Q: The target is a bacterial response regulator transcription factor, possibly just one domain of it.

Target sequence: MGITQYAGEHALTERETDVLRQIADGRSNKQIARFLDLAEETVKTHVKNILAKLRADDRTHAVTIAVRRGIIEL

Starting antibody Fv: VH: QVQLVQSGAEVKKPGSSVKVSCKASGGSFRKSTFSWVRQAPGQGLEWMGGIFPILGLINYAQKFQGRVTITADESTSTAYMELSSLRSEDTAVYYCARWELLYYSGSKYLDGGLGIWGQGTTVTVSS VL: QSALTQPASVSASPGQSITISCTGTSSDVRYFRYVSWYQQHPGKAPKLLIFDASRRPSGVSHRFSGSKSGNTASLTISGLQAEDEADYYCSSEQKSLAIVFGTGTKVTVL

Co-folded model of the target and the binder:
């Protein structure tokens, strides 16, 4: 509810934020799929969308951006 | 008030190493990212590497890979940069800088940049 | 990645406006992102002027403005004053923590 710190037209969805939080905890796509009750392919799609929205090269870069911008808290 | 205080100037011989400290006061040390940036006399800014303690993430510029080591001590809120196999062209001012999350009036969180800089540490490499 | 391209110097008289360009090293604009601008007076540490291409930190004069289009970012200084005489650097984020700086521009107030 209070994670609108990044207010762009390409803001992360709630599900994308959930996925990114799991990435920050060091989980693989398979582990994320299990934790969120999603197909692994769906997790991969979320990761792709997260990278595009944050203009990040990889998942570690995405976490770095998100923590710096207050999109997620560790 | 967040501040970065660096260790004092050093004179080193070629082939030796130098370790520069950067003590942060204020703010959350482990949740911040820190960069090391050097500037040779009359030259531009050159990023050397950075560290994000909470993620255990360290990254180095390719030019310095193998010669630079960046560490952080969370208990003392101090970042370190060590440059080995010094040469005369390593003579420069070495800065540490901290990522600063910036706020505008009416906004709680915005992006940011390297908004907090140490005073710089002059390292002179000569025989 | 190579340094971002900036003009070596720009000069103008007090009260005039100047624009400093910063061009990414790749035609792929995805690698020219999160552009920041820094001001550096002789003997001093750099000071952040602009982040995210166009945003000013609190305390930075409204005379400084930034923009970005494709692979080029611009810093504009309007109402040029003597204290604006300094070196100016752009930067772009490459990957996690990694930053590339521009070549730097010396601004001279005539």
């Amino acid at each position: 509810m209070g994670i609108t710190q990044y207010a762009g037209e390409h803001a992360l969805t709630e599900r994308e934020t959930d996925v990114l939080r799991q990435i920050a905890d060091g989980r693989s796509n398979k582990q994320i799929a299990r934790f969120l009750d999603l197909a692994e392919e769906t997790v991969k799609t979320h990761v792709k969308n997260i990278l595009a929205k944050l203009r990040a090269d990889d998942r570690t870069h995405a976490v770095t951006i998100a923590v710096r911008r207050g999109i997620i808290e560790l | 008030q967040v501040q970065l205080v660096q260790s004092g100037a050093e004179v080193k011989k070629p082939g030796s190493s130098v370790k520069v400290s950067c003590k942060a006061s204020g703010g959350s040390f482990r949740k911040s990212t820190f960069s090391w940036v050097r500037q040779a006399p009359g030259q531009g800014l050159e990023w050397m590497g950075g560290i994000f303690p909470i993620l255990g993430l360290i990254n180095y510029a390719q030019k310095f890979q193998g010669r630079v080591t960046i560490t952080a001590d969370e208990s003392t809120s101090t970042a370190y940069m060590e440059l080995s196999s010094l040469r005369s062209e390593d003579t420069a001012v070495y800065y540490c800088a901290r990522w600063e999350l910036l706020y505008y009036s009416g906004s709680k969180y915005l992006d940011g940049g390297l908004g907090i800089w140490g005073q710089g540490t002059t390292v002179t490499v000569s025989s | 990645q190579s340094a971002l391209t900036q003009p070596a110097s720009v000069s103008a008289s007090p009260g005039q406006s100047i624009t400093i360009s910063c061009t990414g090293t790749s035609s792929d604009v995805r690698y020219f992102r999160y552009v920041s601008w820094y001001q550096q007076h002789p003997g001093k540490a750099p000071k952040l002027l602009i982040f995210d291409a166009s945003r000013r930190p609190s305390g930075v004069s409204h005379r400084f403005s930034g923009s970005k289009s494709g692979n080029t970012a611009s810093l504009t200084i309007s109402g040029l004053q003597a204290e604006d005489e300094a070196d100016y650097y752009c930067s772009s984020e490459q990957k996690s923590l990694a930053i590339v700086f521009g070549t730097g521009t010396k601004v001279t107030v005539l």

A: All structures and binding outcomes discussed here are computed predictions, not measurements.

Q: With each chain numbered sequentially, what does VH Trp99Glu in CDR-H3 do?

A: It is expected to reduce affinity sharply. VH Trp99 lies against target Arg68, and with glutamate there is no reliable pose. An acid might seem a natural partner for arginine, but the broad aromatic face probably matters more here. The starting design remains the running best.

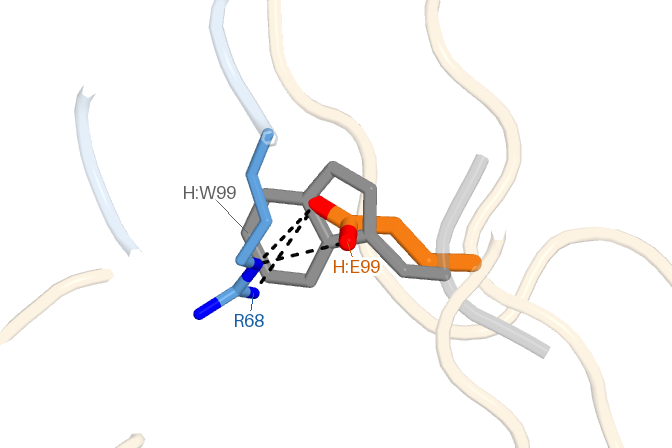
VH Trp99Glu beside target Arg68, with the old side chain gray, the new one orange and the target's residues blue. In every panel, a dashed line is a polar contact in that particular model; the description keeps to bonds found in a majority of the models.

Q: What about VH Leu101Met/VL Tyr34Asn/VL Ser96Gly, in CDR-H3, CDR-L1 and CDR-L3?

A: The modelled interaction gets much weaker. Originally, VH Leu101 rests on target Arg69 and VL Ser96 hydrogen-bonds to the backbone of target His61. VL Tyr34 touches target Arg55, Ile65 and Arg69, with hydrogen bonds to Arg69 and the Leu54 backbone. The variant has no dependable placement. Losing so well connected a tyrosine could be costly, but the three effects cannot be separated.

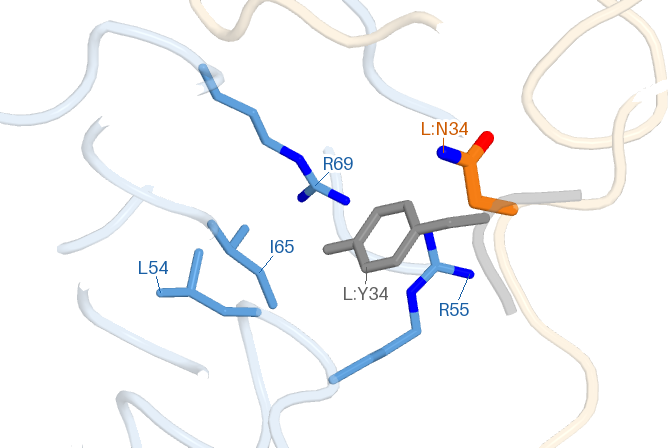
VL Tyr34Asn with target Leu54, Arg55, Ile65 and Arg69.

Q: How does VL Glu93Gln in CDR-L3 fare?

A: A large drop in affinity is predicted. VL Glu93 forms a salt bridge with target Arg68, and both touches and hydrogen-bonds to target His61. Glutamine has nearly the same shape yet gives no convincing pose, which suggests that the negative charge matters.

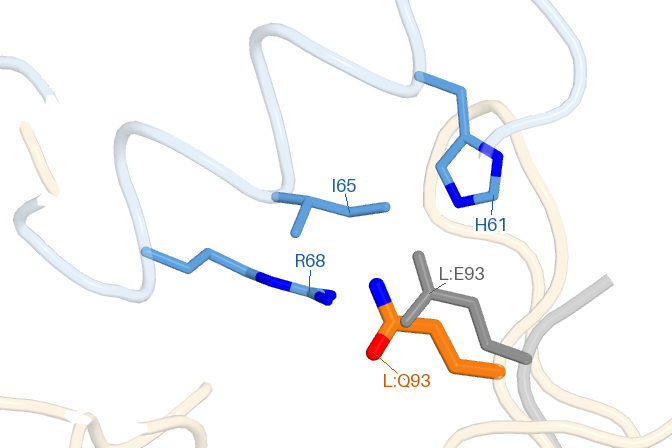
VL Glu93Gln, overlaid on the earlier design's pose, with target His61, Ile65 and Arg68.

Q: And VH Trp99Lys?

A: This mutation is expected to reduce affinity greatly, and it leaves the binding geometry uncertain. Lysine removes the ring that meets target Arg68 and may also repel that arginine's positive charge.

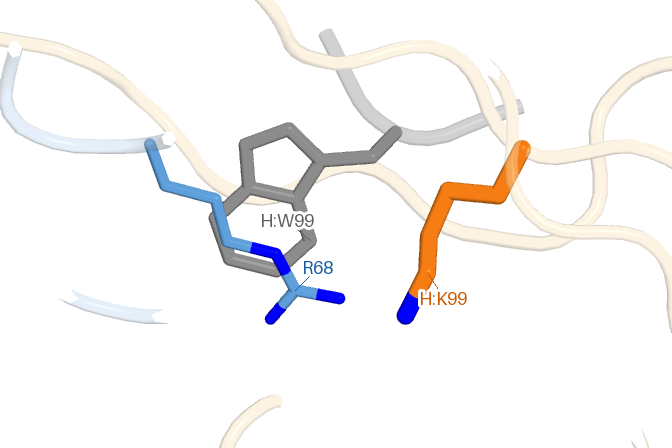
VH Trp99Lys next to target Arg68.

Q: What happens with VH Phe52Arg in CDR-H2?

A: The computed interaction becomes far weaker. VH Phe52 covers target Thr64 and Val67, whereas the arginine variant cannot be placed with confidence. A charged group is probably a poor match for this largely nonpolar patch of helix.

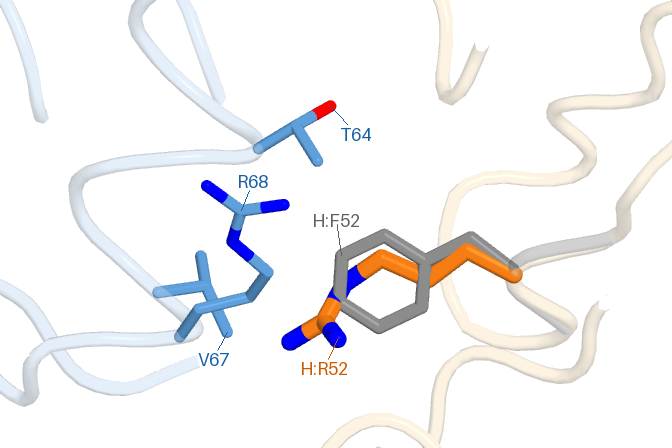
VH Phe52Arg, superimposed on the earlier pose, with target Thr64, Val67 and Arg68.

Q: What does VH Trp99Gln give?

A: Predicted affinity falls, though less steeply than with glutamate or lysine. No trustworthy pose emerges to show what replaces the packing on target Arg68. A neutral amide may be less disruptive than a charge, while still lacking the ring's surface.

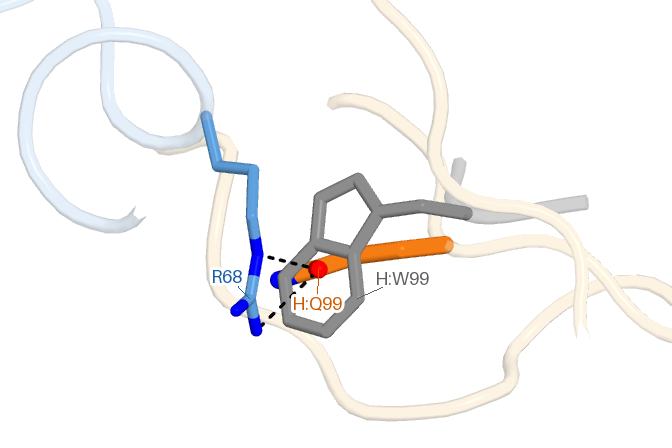
VH Trp99Gln alongside target Arg68.

Q: How about VL Glu93Asp?

A: Expected affinity is about the same, so the starting design stays the running best. The shorter acid gives up target His61 and Arg68 for a salt bridge with target Arg69. As the pose shifts, VH Lys31 engages target Leu74 and VH Thr33 hydrogen-bonds to target Arg68, while losses include the salt bridge from VL Arg33 to target Asp57. Keeping the charge apparently lets the interface rearrange.

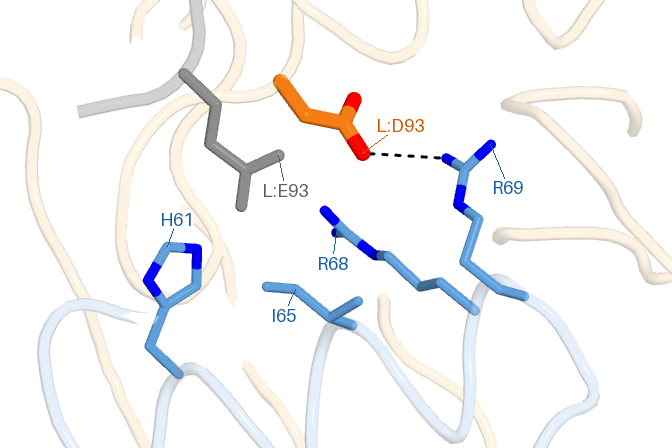
VL Glu93Asp among target His61, Ile65, Arg68 and Arg69.

Q: What comes of VH Thr33Leu/Phe52Lys/Leu110Phe, one mutation in each VH CDR?

A: Together they are expected to reduce affinity severely. Beforehand, VH Thr33 and VH Leu110 only graze target Arg68 and Arg69, respectively, while VH Phe52 sits on target Thr64 and Val67. The variant has no well-defined pose. That echoes the earlier positive charge at VH position 52, although the other mutations may contribute.

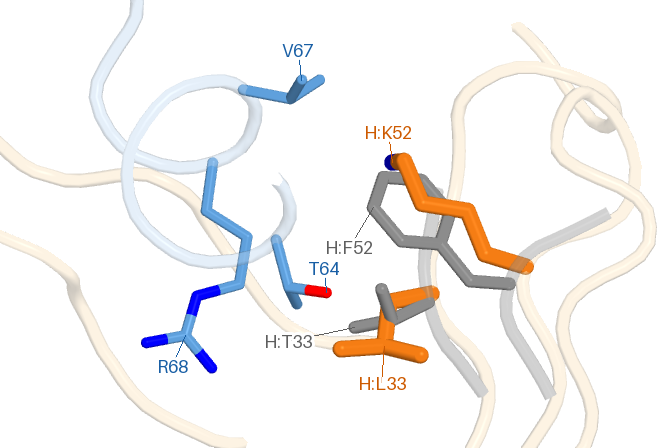
VH Phe52Lys and Thr33Leu, placed on the earlier pose, with target Thr64, Val67 and Arg68.

Q: And VL Glu93Leu?

A: The modelled interaction weakens greatly, with no credible pose. Leucine can supply neither the salt bridge to target Arg68 nor the hydrogen bond to target His61. Since aspartate is tolerated and glutamine is not, this position seems to need an acid.

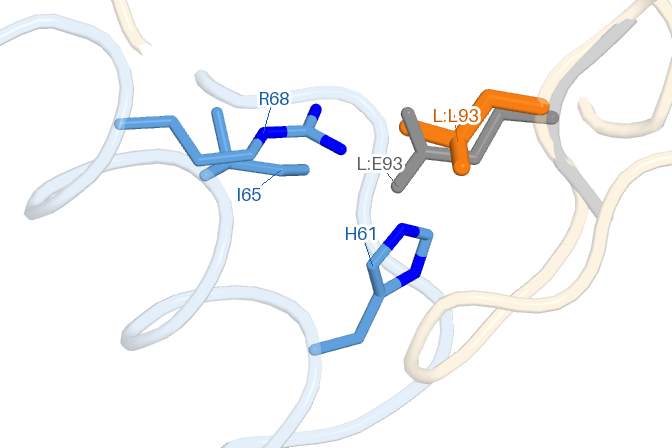
VL Glu93Leu, mapped onto the earlier pose, with target His61, Ile65 and Arg68.

Q: What is the result of VH Leu110Arg in CDR-H3?

A: It is expected to enhance affinity greatly, and this variant becomes the running best. The leucine only brushes target Arg69, and the arginine only brushes target Arg69 and Gly70, so direct contacts do not explain the gain.

The pose does move. VH Lys31 now touches target Leu74 and hydrogen-bonds to its backbone, and VH Trp99 bonds to the backbone of target Arg68. Meanwhile, VH Phe52 leaves target Thr64, and VL Tyr34 and VL Asp52 lose contacts with target Arg55. The benefit may come indirectly, from how the loop sits.

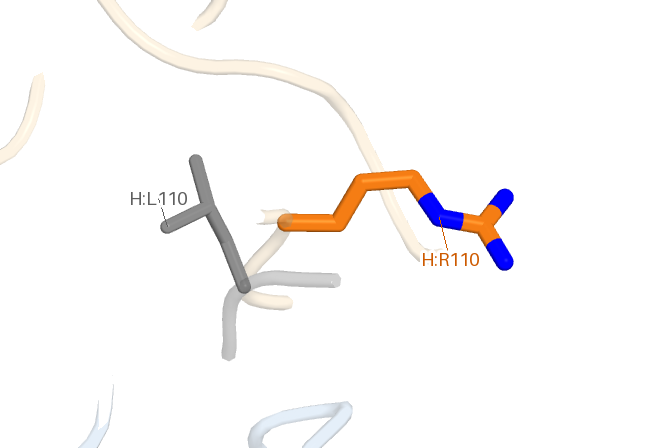
VH Leu110Arg, with the old binder overlaid on the new pose and no target residue near enough to draw.

Q: On that background, what does VL Arg33Tyr in CDR-L1 do?

A: The modelled interaction gets weaker. The arginine's salt bridge with target Asp57 gives way to tyrosine packing against target Arg55. A shift in pose adds some packing elsewhere but removes the newly gained hydrogen bonds from VH Lys31 and VH Trp99. Either kind of loss could account for the decline.

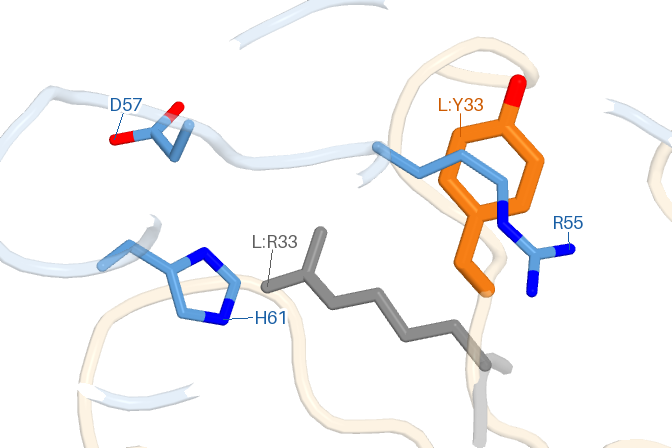
VL Arg33Tyr with target Arg55, Asp57 and His61.

Q: How does VH Trp99Glu behave now that VH Arg110 is present?

A: Once again, predicted affinity drops steeply. In the running best, the tryptophan both lies against target Arg68 and hydrogen-bonds to its backbone. Glutamate yields no reliable pose, so the preference for a ring appears to hold in both backgrounds.

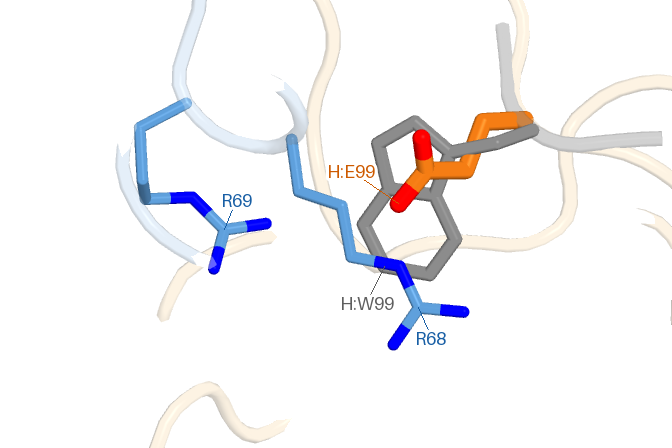
VH Trp99Glu, superimposed on the earlier pose, with target Arg68 and Arg69.

Q: What about VH Leu102Gln in CDR-H3?

A: The computed interaction is essentially unchanged, and the running best stays as it is. Neither side chain makes lasting contact with the target. Elsewhere, gains include a salt bridge from VL Glu93 to target Arg68, while a backbone hydrogen bond from VH Gly112 to target Arg69 disappears. The position seems to tolerate a polar residue.

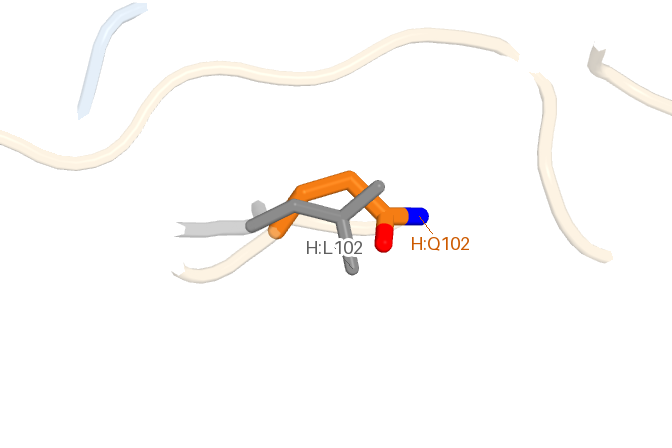
VH Leu102Gln, with no target residue close enough to show.

Q: And VH Tyr109Trp, in the same loop?

A: That is expected to reduce affinity. The tyrosine skims target Met1, and the tryptophan makes equally faint contact with target Arg69. The binder repositions, gaining packing through VH Thr33 and VH Phe52 but losing hydrogen bonds to the backbones of target Leu74 and Arg68. The bulkier ring may act through this shift, since its own contacts explain little.

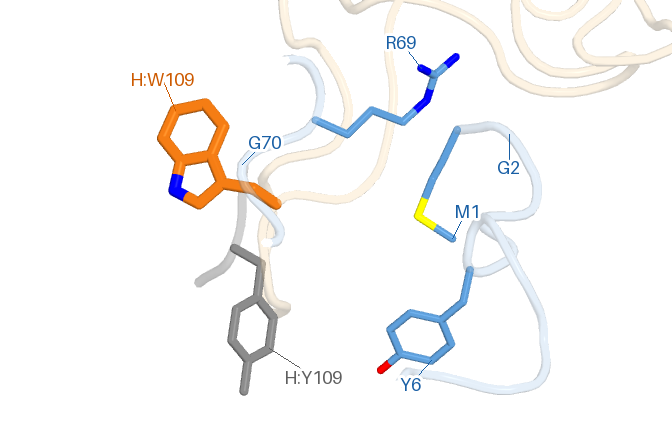
VH Tyr109Trp with target Met1, Gly2, Tyr6, Arg69 and Gly70.

Q: What follows from VH Leu57Asp in CDR-H2?

A: A much weaker interaction is predicted. The leucine rests against target Thr60, whereas aspartate hardly reaches target Thr64. In the altered pose, VH Leu55 and VL Leu97 meet target Thr64, but VH Lys31 loses its packing on target Leu74 and VH Gly112 its bond to target Arg69. Replacing nonpolar packing with an unpartnered charge is a plausible cause.

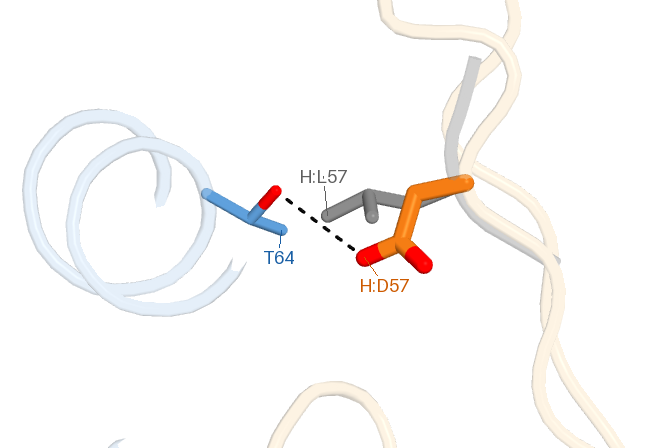
VH Leu57Asp near target Thr64, with the old binder superimposed on the new pose.

Q: How does VH Trp99Tyr compare with the running best?

A: The modelled interaction gets stronger, and the mutation joins VH Leu110Arg in the new running best. Tyrosine keeps the packing against target Arg68, though not the hydrogen bond to its backbone. The pose adjusts so that VH Phe52 meets target Thr64 and Arg68 and VH Tyr109 reaches target Ala11, while VH Lys31 leaves target Leu74 and VH Leu101 leaves target Gly70. A smaller ring may preserve what glutamate, lysine and glutamine lack while letting its neighbours settle closer.

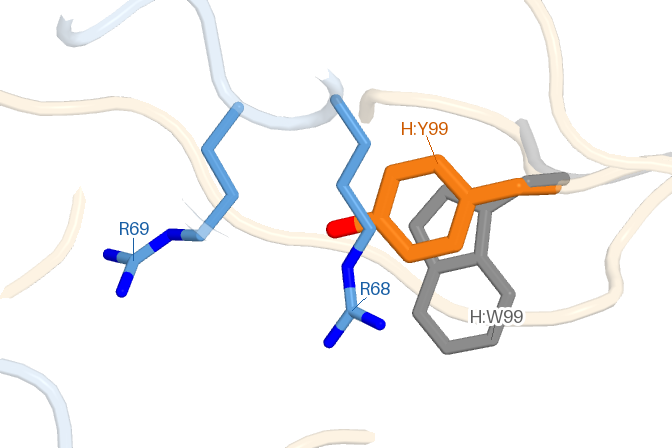
VH Trp99Tyr with target Arg68 and Arg69, the old binder overlaid on the new pose.

Q: What does VH Leu102Gln/VH Arg110Ala/VL Arg33Tyr do from there?

A: The combination is expected to enhance affinity, and all three mutations enter the running best. VH Gln102, like the leucine, has no persistent target contact. VH Ala110 keeps the arginine's backbone hydrogen bond to target Arg69, which needs no long side chain. VL Tyr33 retains packing on target Arg55 but gives up target Asp57, salt bridge included. Elsewhere, VL Asp52 gains packing against target Tyr6, and VL Ser96 trades its hydrogen bond to the backbone of target His61 for packing on that residue.

No single mutation can take the credit. On the earlier background, VL Arg33Tyr alone is unfavorable and VH Leu102Gln neutral, so context may matter.

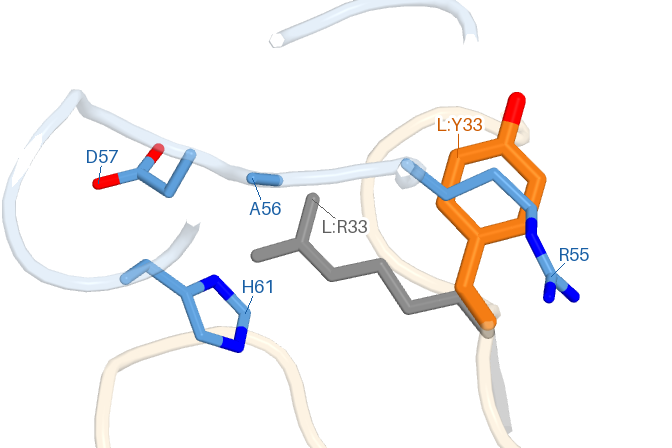
VL Arg33Tyr beside target Arg55, Ala56, Asp57 and His61.

Q: Which design is best overall?

A: That last variant, whose modelled interaction is far stronger than the starting design's and whose interface is confidently predicted. Relative to the start, it carries VH Trp99Tyr/Leu102Gln/Leu110Ala and VL Arg33Tyr.

Its sequence: VH: QVQLVQSGAEVKKPGSSVKVSCKASGGSFRKSTFSWVRQAPGQGLEWMGGIFPILGLINYAQKFQGRVTITADESTSTAYMELSSLRSEDTAVYYCARYELQYYSGSKYADGGLGIWGQGTTVTVSS VL: QSALTQPASVSASPGQSITISCTGTSSDVRYFYYVSWYQQHPGKAPKLLIFDASRRPSGVSHRFSGSKSGNTASLTISGLQAEDEADYYCSSEQKSLAIVFGTGTKVTVL

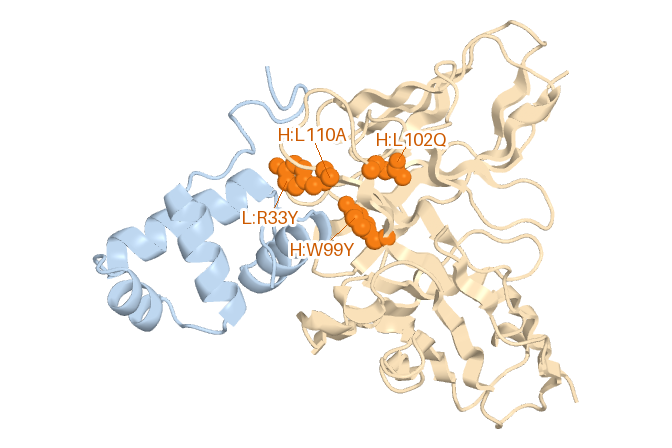
The whole final complex, with the target pale blue, the binder pale orange and side chains that differ from the start as orange spheres.

Q: What does this target want from a binder?

A: The predictions favor rings and well-placed acids around the target's arginines. Target Arg68 is best served by an aromatic residue at VH 99, preferably tyrosine, and a salt bridge from VL Glu93, where aspartate is tolerated with a different partner. In the final model, VH Leu101 and VH Asp111 meet target Arg69, while VL Tyr33, Tyr34 and Asp52 surround target Arg55.

Nonpolar CDR-H2 side chains carry much of the rest: VH Phe52 on target Thr64, Val67 and Arg68, and VH Leu57 on target Thr60, with the untested VH Ile54 and Leu55 on target Leu74 and Val63. VH Tyr109 reaches target Ala11, Leu12 and Ile71. VH 110 bonds through its backbone, and the favored designs have arginine or alanine there in place of leucine.

The predictions argue against a charged or amide side chain at VH 99, a neutral one at VL 93, a positive charge at VH 52, aspartate at VH 57 and tryptophan at VH 109. Even on this arginine-rich surface, they do not favor trading a packing side chain for an acid.